Substitutions in a nanobody against ribonuclease P protein

The target was the ribonuclease P protein component from Deferribacter: MKFTFKKYERIRKKKEFEHVFSSGRWLNSKYVDICYAFGQSRKAGFIVSKKISKKAVIRNKVKRKLREIYRLNKHSLPDNLQLIIVAKKGVDKLKYSDLENEIKTLFNYISDKID

The starting nanobody, numbered sequentially along its chain, was: QVQLVESGGGLVQSGDSLRLSCTASGRSISFYDMGWYRQAPGKRRELVADISTLGLLLYADSVKGRFTISRDNTKDTVYLQMNSLKPEDTAVYYCNASDKSLLKNYWGKGTQVTVSS

Every structure and binding effect described here was computed, not measured.

The first mutant carried Lys100Phe in CDR3, and computed binding went down against the starting design, which remained the reference, the best design so far. The lysine had rested on target Leu27 and hydrogen-bonded to the backbone of target Trp26. Phenylalanine reached target Leu27, Asn28, Leu106 and Tyr109 but gave up that bond, while binder Leu58 and Leu103 lost contact with target Arg25 and Leu106, respectively. These losses may have outweighed the ring's broader packing.

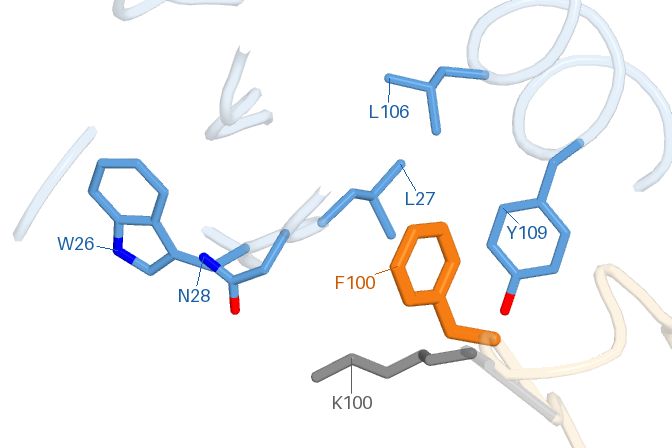
Lys100Phe beside target Trp26, Leu27 and Tyr109, with the old side chain gray, the new one orange and target residues blue. Throughout, dashed lines are the polar contacts of just the one model drawn; the text goes by what most predictions agree on, which may be fewer bonds.

Ser52Arg/Asn105Lys was predicted to diminish binding sharply. Binder Ser52 had grazed target Arg25, and binder Asn105 had hydrogen-bonded to target Asp112, Lys113 and the Tyr109 backbone. The mutant could not be placed reliably. Each substitution brought a positive charge near a positive target residue, so repulsion was plausible at either site.

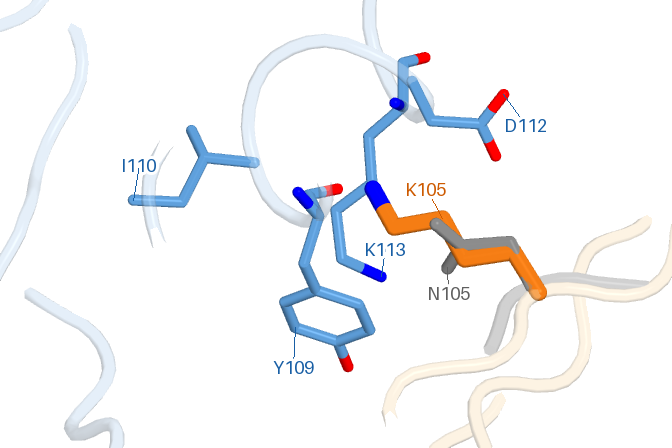
Asn105Lys laid onto the reference pose, beside target Tyr109, Asp112 and Lys113.

With Ile51Pro/Leu103Ile, the modelled interface deteriorated. Binder Ile51 had only brushed target Arg25, whereas binder Leu103 had nestled against target Leu106 and Tyr109. No dependable binding arrangement emerged. Proline might have distorted the start of CDR2, or isoleucine might have fitted the target helix less well; the pair could not separate these effects.

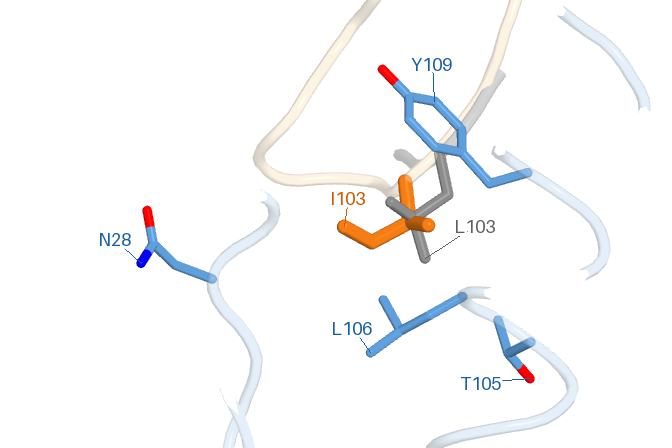
Leu103Ile near target Leu106 and Tyr109.

Ser52Asn/Leu58Val, both in CDR2, was predicted to boost binding and became the reference. Asparagine lay against target Arg25, which serine had scarcely reached, and the smaller valine preserved leucine's contact with that arginine. Binder Arg44 also picked up target Pro78. A closer fit around the long arginine side chain was a reasonable explanation, though neither substitution was tested alone.

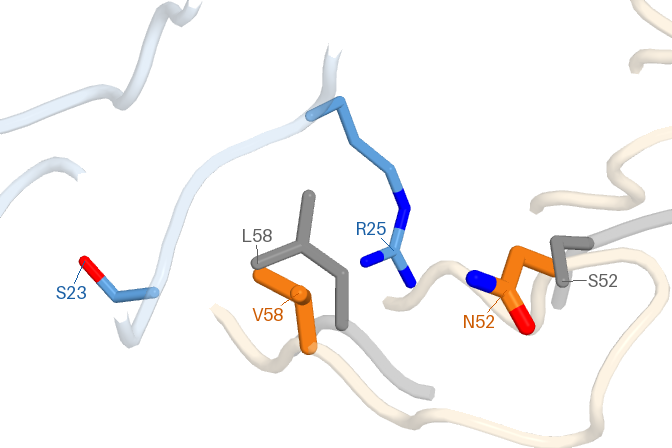
Ser52Asn and Leu58Val with target Ser23 and Arg25.

Leu57Ile/Val58Leu sent computed binding far down. Binder position 57 stayed at the fringe of target Arg25, but the restored Leu58 only skimmed target Ser23 and Arg25, losing valine's packing. The nanobody shifted, and its Arg44 left target Pro78. Because Leu58 had packed against the arginine in the starting design, any difficulty with it probably depended on its new neighbours, binder Asn52 or Ile57.

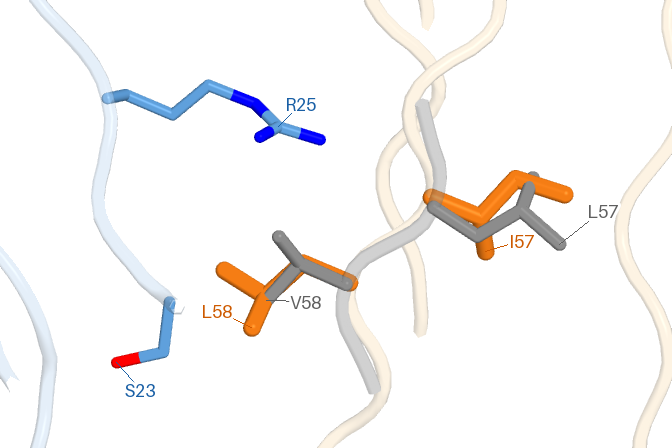
Leu57Ile and Val58Leu with target Ser23 and Arg25.

After Asn105Asp in CDR3, the modelled interface deteriorated severely. The asparagine had leaned on target Tyr109 and hydrogen-bonded to its backbone and to target Asp112. The mutant had no trustworthy placement. Aspartate has almost the same shape, but its side chain cannot donate hydrogen bonds, and its negative charge would probably have repelled target Asp112.

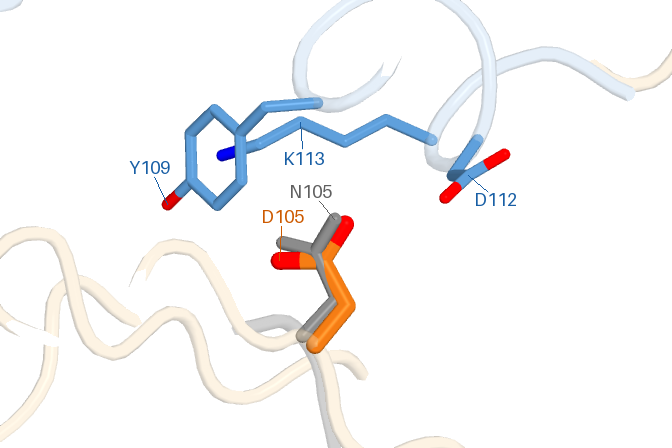
Asn105Asp beside target Tyr109, Asp112 and Lys113.

Lys100Tyr/Leu103Trp was predicted to diminish binding greatly. In the reference, binder Lys100 met target Leu27, and binder Leu103 met target Leu106 and Tyr109. The new complex was too uncertain to read contacts from. Two large aromatic rings may have crowded this patch, although either alone could have been responsible.

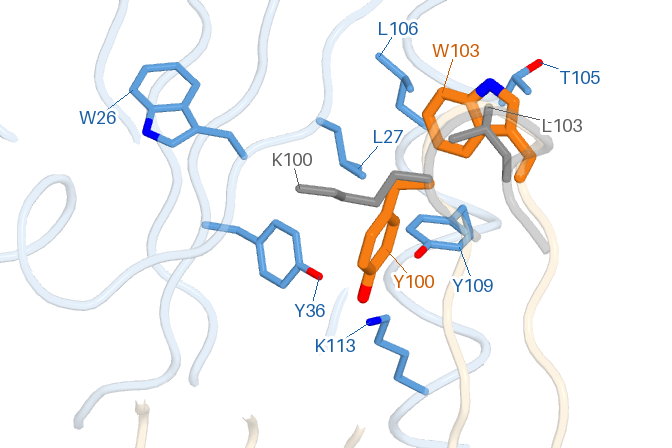
Lys100Tyr and Leu103Trp laid onto the reference pose, near target Leu27, Leu106 and Tyr109.

With Leu54Asn/Leu56Asn in CDR2, computed binding went up, and this mutant became the reference. Binder position 54 had no lasting target contact before or after. Binder Asn56 kept the backbone hydrogen bond to target Arg25 and added one through its side chain. Binder Asp50 gained packing against that arginine, while binder Arg44 lost target Pro78. The benefit could have come from the contacts around the arginine or from making a greasy loop more polar.

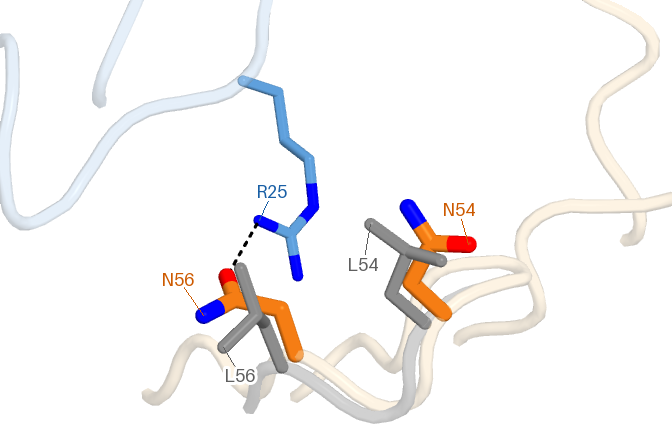
Leu54Asn and Leu56Asn with target Arg25.

Lys100Asn improved the modelled interface and was carried forward in the new reference. Asparagine retained the contact with target Leu27 and added a hydrogen bond to target Tyr109. As a lone substitution, it could be credited with the gain. A compact polar group seemed to suit this edge of the hydrophobic patch better than lysine or the phenylalanine tried earlier.

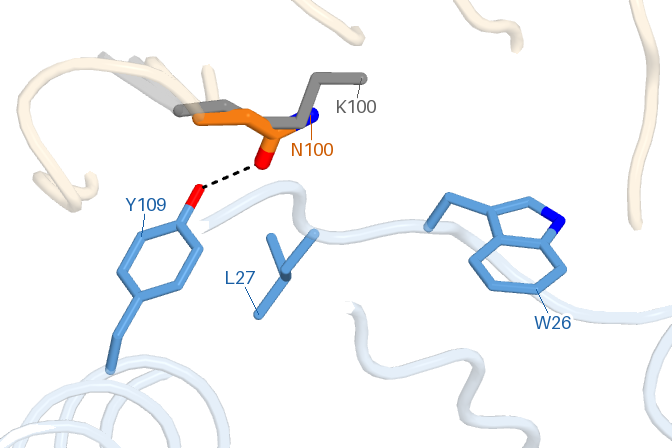
Lys100Asn beside target Trp26, Leu27 and Tyr109.

Leu103Ile, this time alone, was predicted to diminish binding. Isoleucine still touched target Leu106 and Tyr109 and also reached target Leu27. Elsewhere, binder Asn96 and Trp107 gained hydrogen bonds to target Lys113 and Asp112, respectively, and binder Asn105 settled against the lysine. These added contacts did not explain the decline; branching closer to the backbone may have made the fit less comfortable.

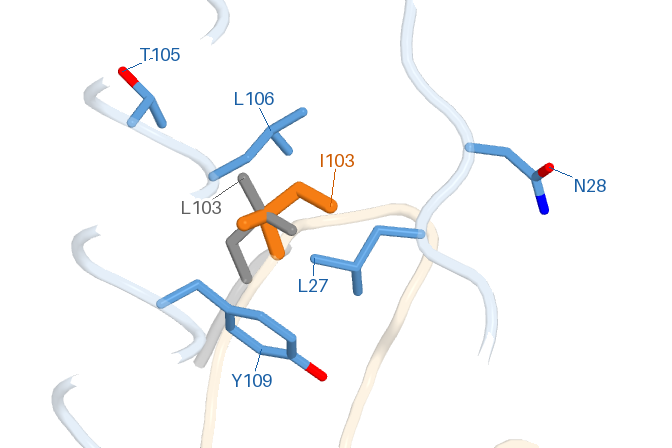
Leu103Ile among target Leu27, Leu106 and Tyr109.

With Leu103Asp, computed binding went down steeply, and no reliable complex was obtained. Leucine had covered the nonpolar surfaces of target Leu106 and Tyr109. Burying a carboxylate there would have meant stripping away its water with little compensation, a likely reason for a larger penalty than isoleucine's.

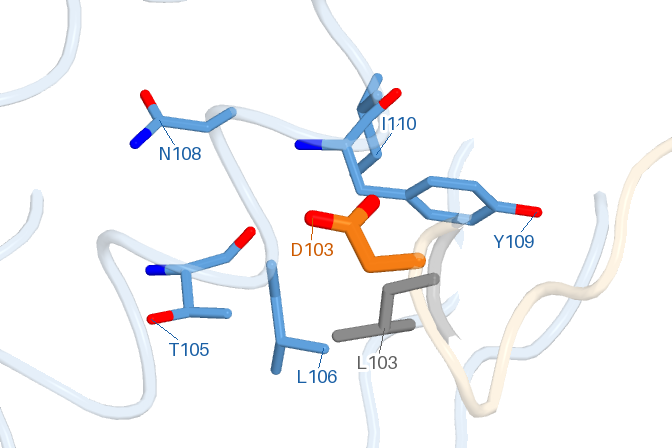
Leu103Asp laid onto the reference pose, near target Leu106 and Tyr109.

Asp33Phe in CDR1 made the modelled interface deteriorate. Aspartate had made only glancing contact with target Arg25, whereas phenylalanine lay against it. Opposite charges attract even without close contact, so the new packing may have been a poor exchange for a negative charge near the arginine.

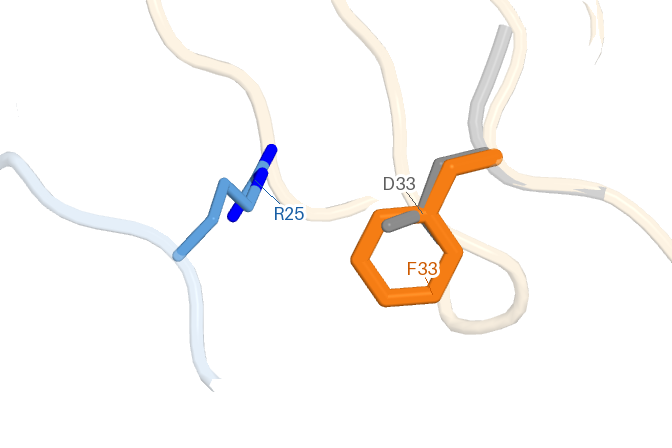
Asp33Phe with target Arg25.

Asn105Leu left computed binding essentially unchanged, and the reference kept its asparagine. The hydrogen bonds to target Asp112, Lys113 and the Tyr109 backbone gave way to packing against the same residues. Nonpolar contact apparently compensated, suggesting that aspartate's earlier penalty owed more to charge than to missing hydrogen bonds.

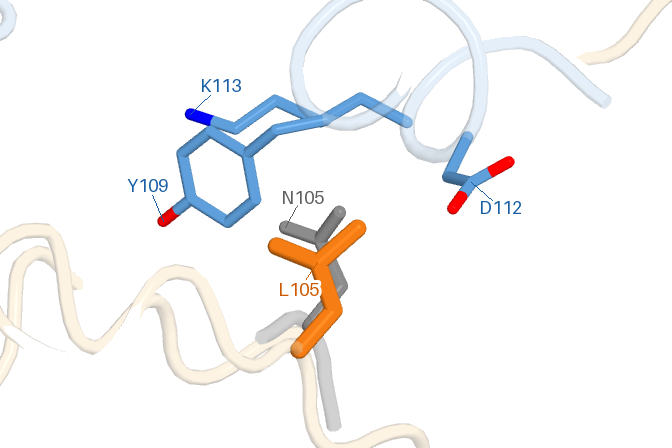
Asn105Leu beside target Tyr109, Asp112 and Lys113.

Asp33Ser was predicted to diminish binding. Serine made no persistent target contact where aspartate had brushed target Arg25. Binder Asn56 lost its side-chain hydrogen bond to that arginine, although binder Asn100 gained packing against target Tyr109. Both a large and a small neutral replacement had now fared worse, pointing to the lost charge as the common cause.

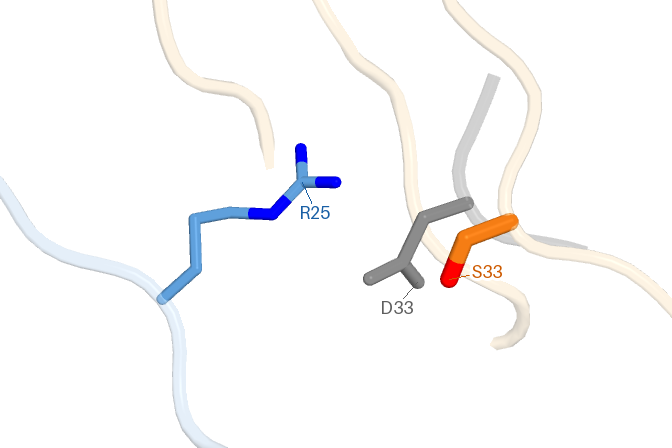
Asp33Ser with target Arg25.

With Asn96Asp in CDR3, computed binding went down. Asparagine had hardly reached target Lys113, while aspartate formed a salt bridge with it, and binder Asn105 gained packing against the same lysine. The contacts did not account for the result. Possibly the bridge failed to repay the cost of partly burying a charge.

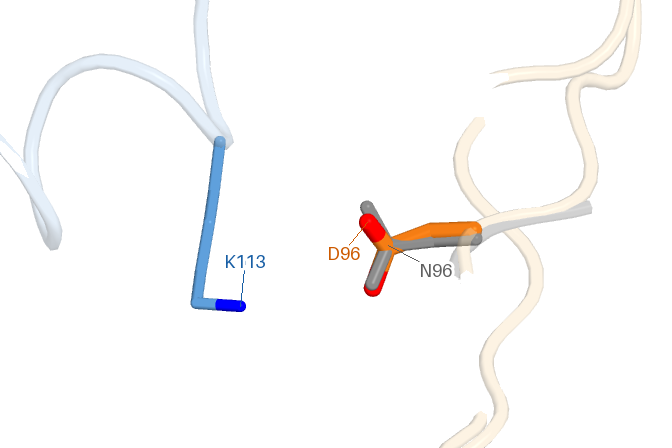
Asn96Asp with target Lys113.

Asn56Ala made no appreciable difference to the modelled interface and was not adopted. Alanine kept the backbone hydrogen bond to target Arg25 but could not form the side-chain one. That bond therefore seemed dispensable, and unlikely by itself to explain either the gain from Leu54Asn/Leu56Asn or the loss from Asp33Ser.

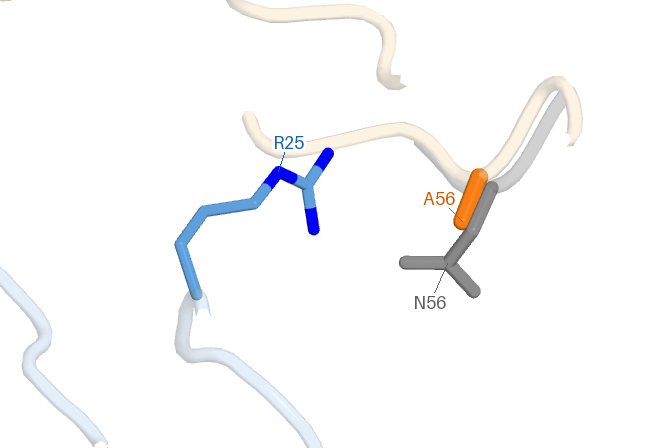
Asn56Ala with target Arg25.

The best design overall carried Ser52Asn/Leu54Asn/Leu56Asn/Leu58Val/Lys100Asn. Its computed binding was far above the starting nanobody's, and its interface was predicted with confidence. Its sequence was: QVQLVESGGGLVQSGDSLRLSCTASGRSISFYDMGWYRQAPGKRRELVADINTNGNLVYADSVKGRFTISRDNTKDTVYLQMNSLKPEDTAVYYCNASDNSLLKNYWGKGTQVTVSS

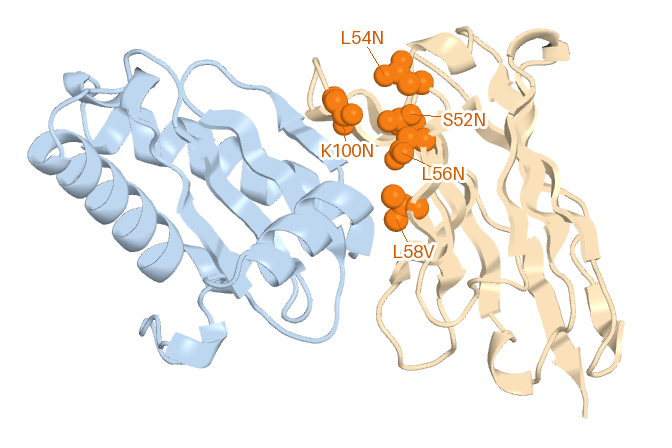
The whole final complex, with the target pale blue, the binder pale orange and side chains that differ from the start as orange spheres.

The predictions favored a binder that surrounded target Arg25 with a salt bridge from Asp50, packing from Asn52 and Val58, and a backbone hydrogen bond from position 56, where asparagine and alanine served about equally. Binder Asp33 was best left acidic. Against the target patch of Leu27, Leu106 and Tyr109, they favored leucine at binder position 103 and a compact, hydrogen-bonding asparagine at 100. Beside target Asp112 and Lys113, binder position 105 did best with a neutral side chain, either asparagine or leucine.

Untested binder positions supplied further contacts: Tyr37, Ser98 and Trp107 met target Lys113, Arg44 and Arg45 met target Ile114, and Leu47 met target Phe38. The predictions disfavored aspartate at binder positions 96, 103 and 105, isoleucine at 103 and phenylalanine at 100. Paired substitutions also cautioned, less specifically, against extra aromatic bulk in CDR3 and new positive charges near target Arg25 or Lys113.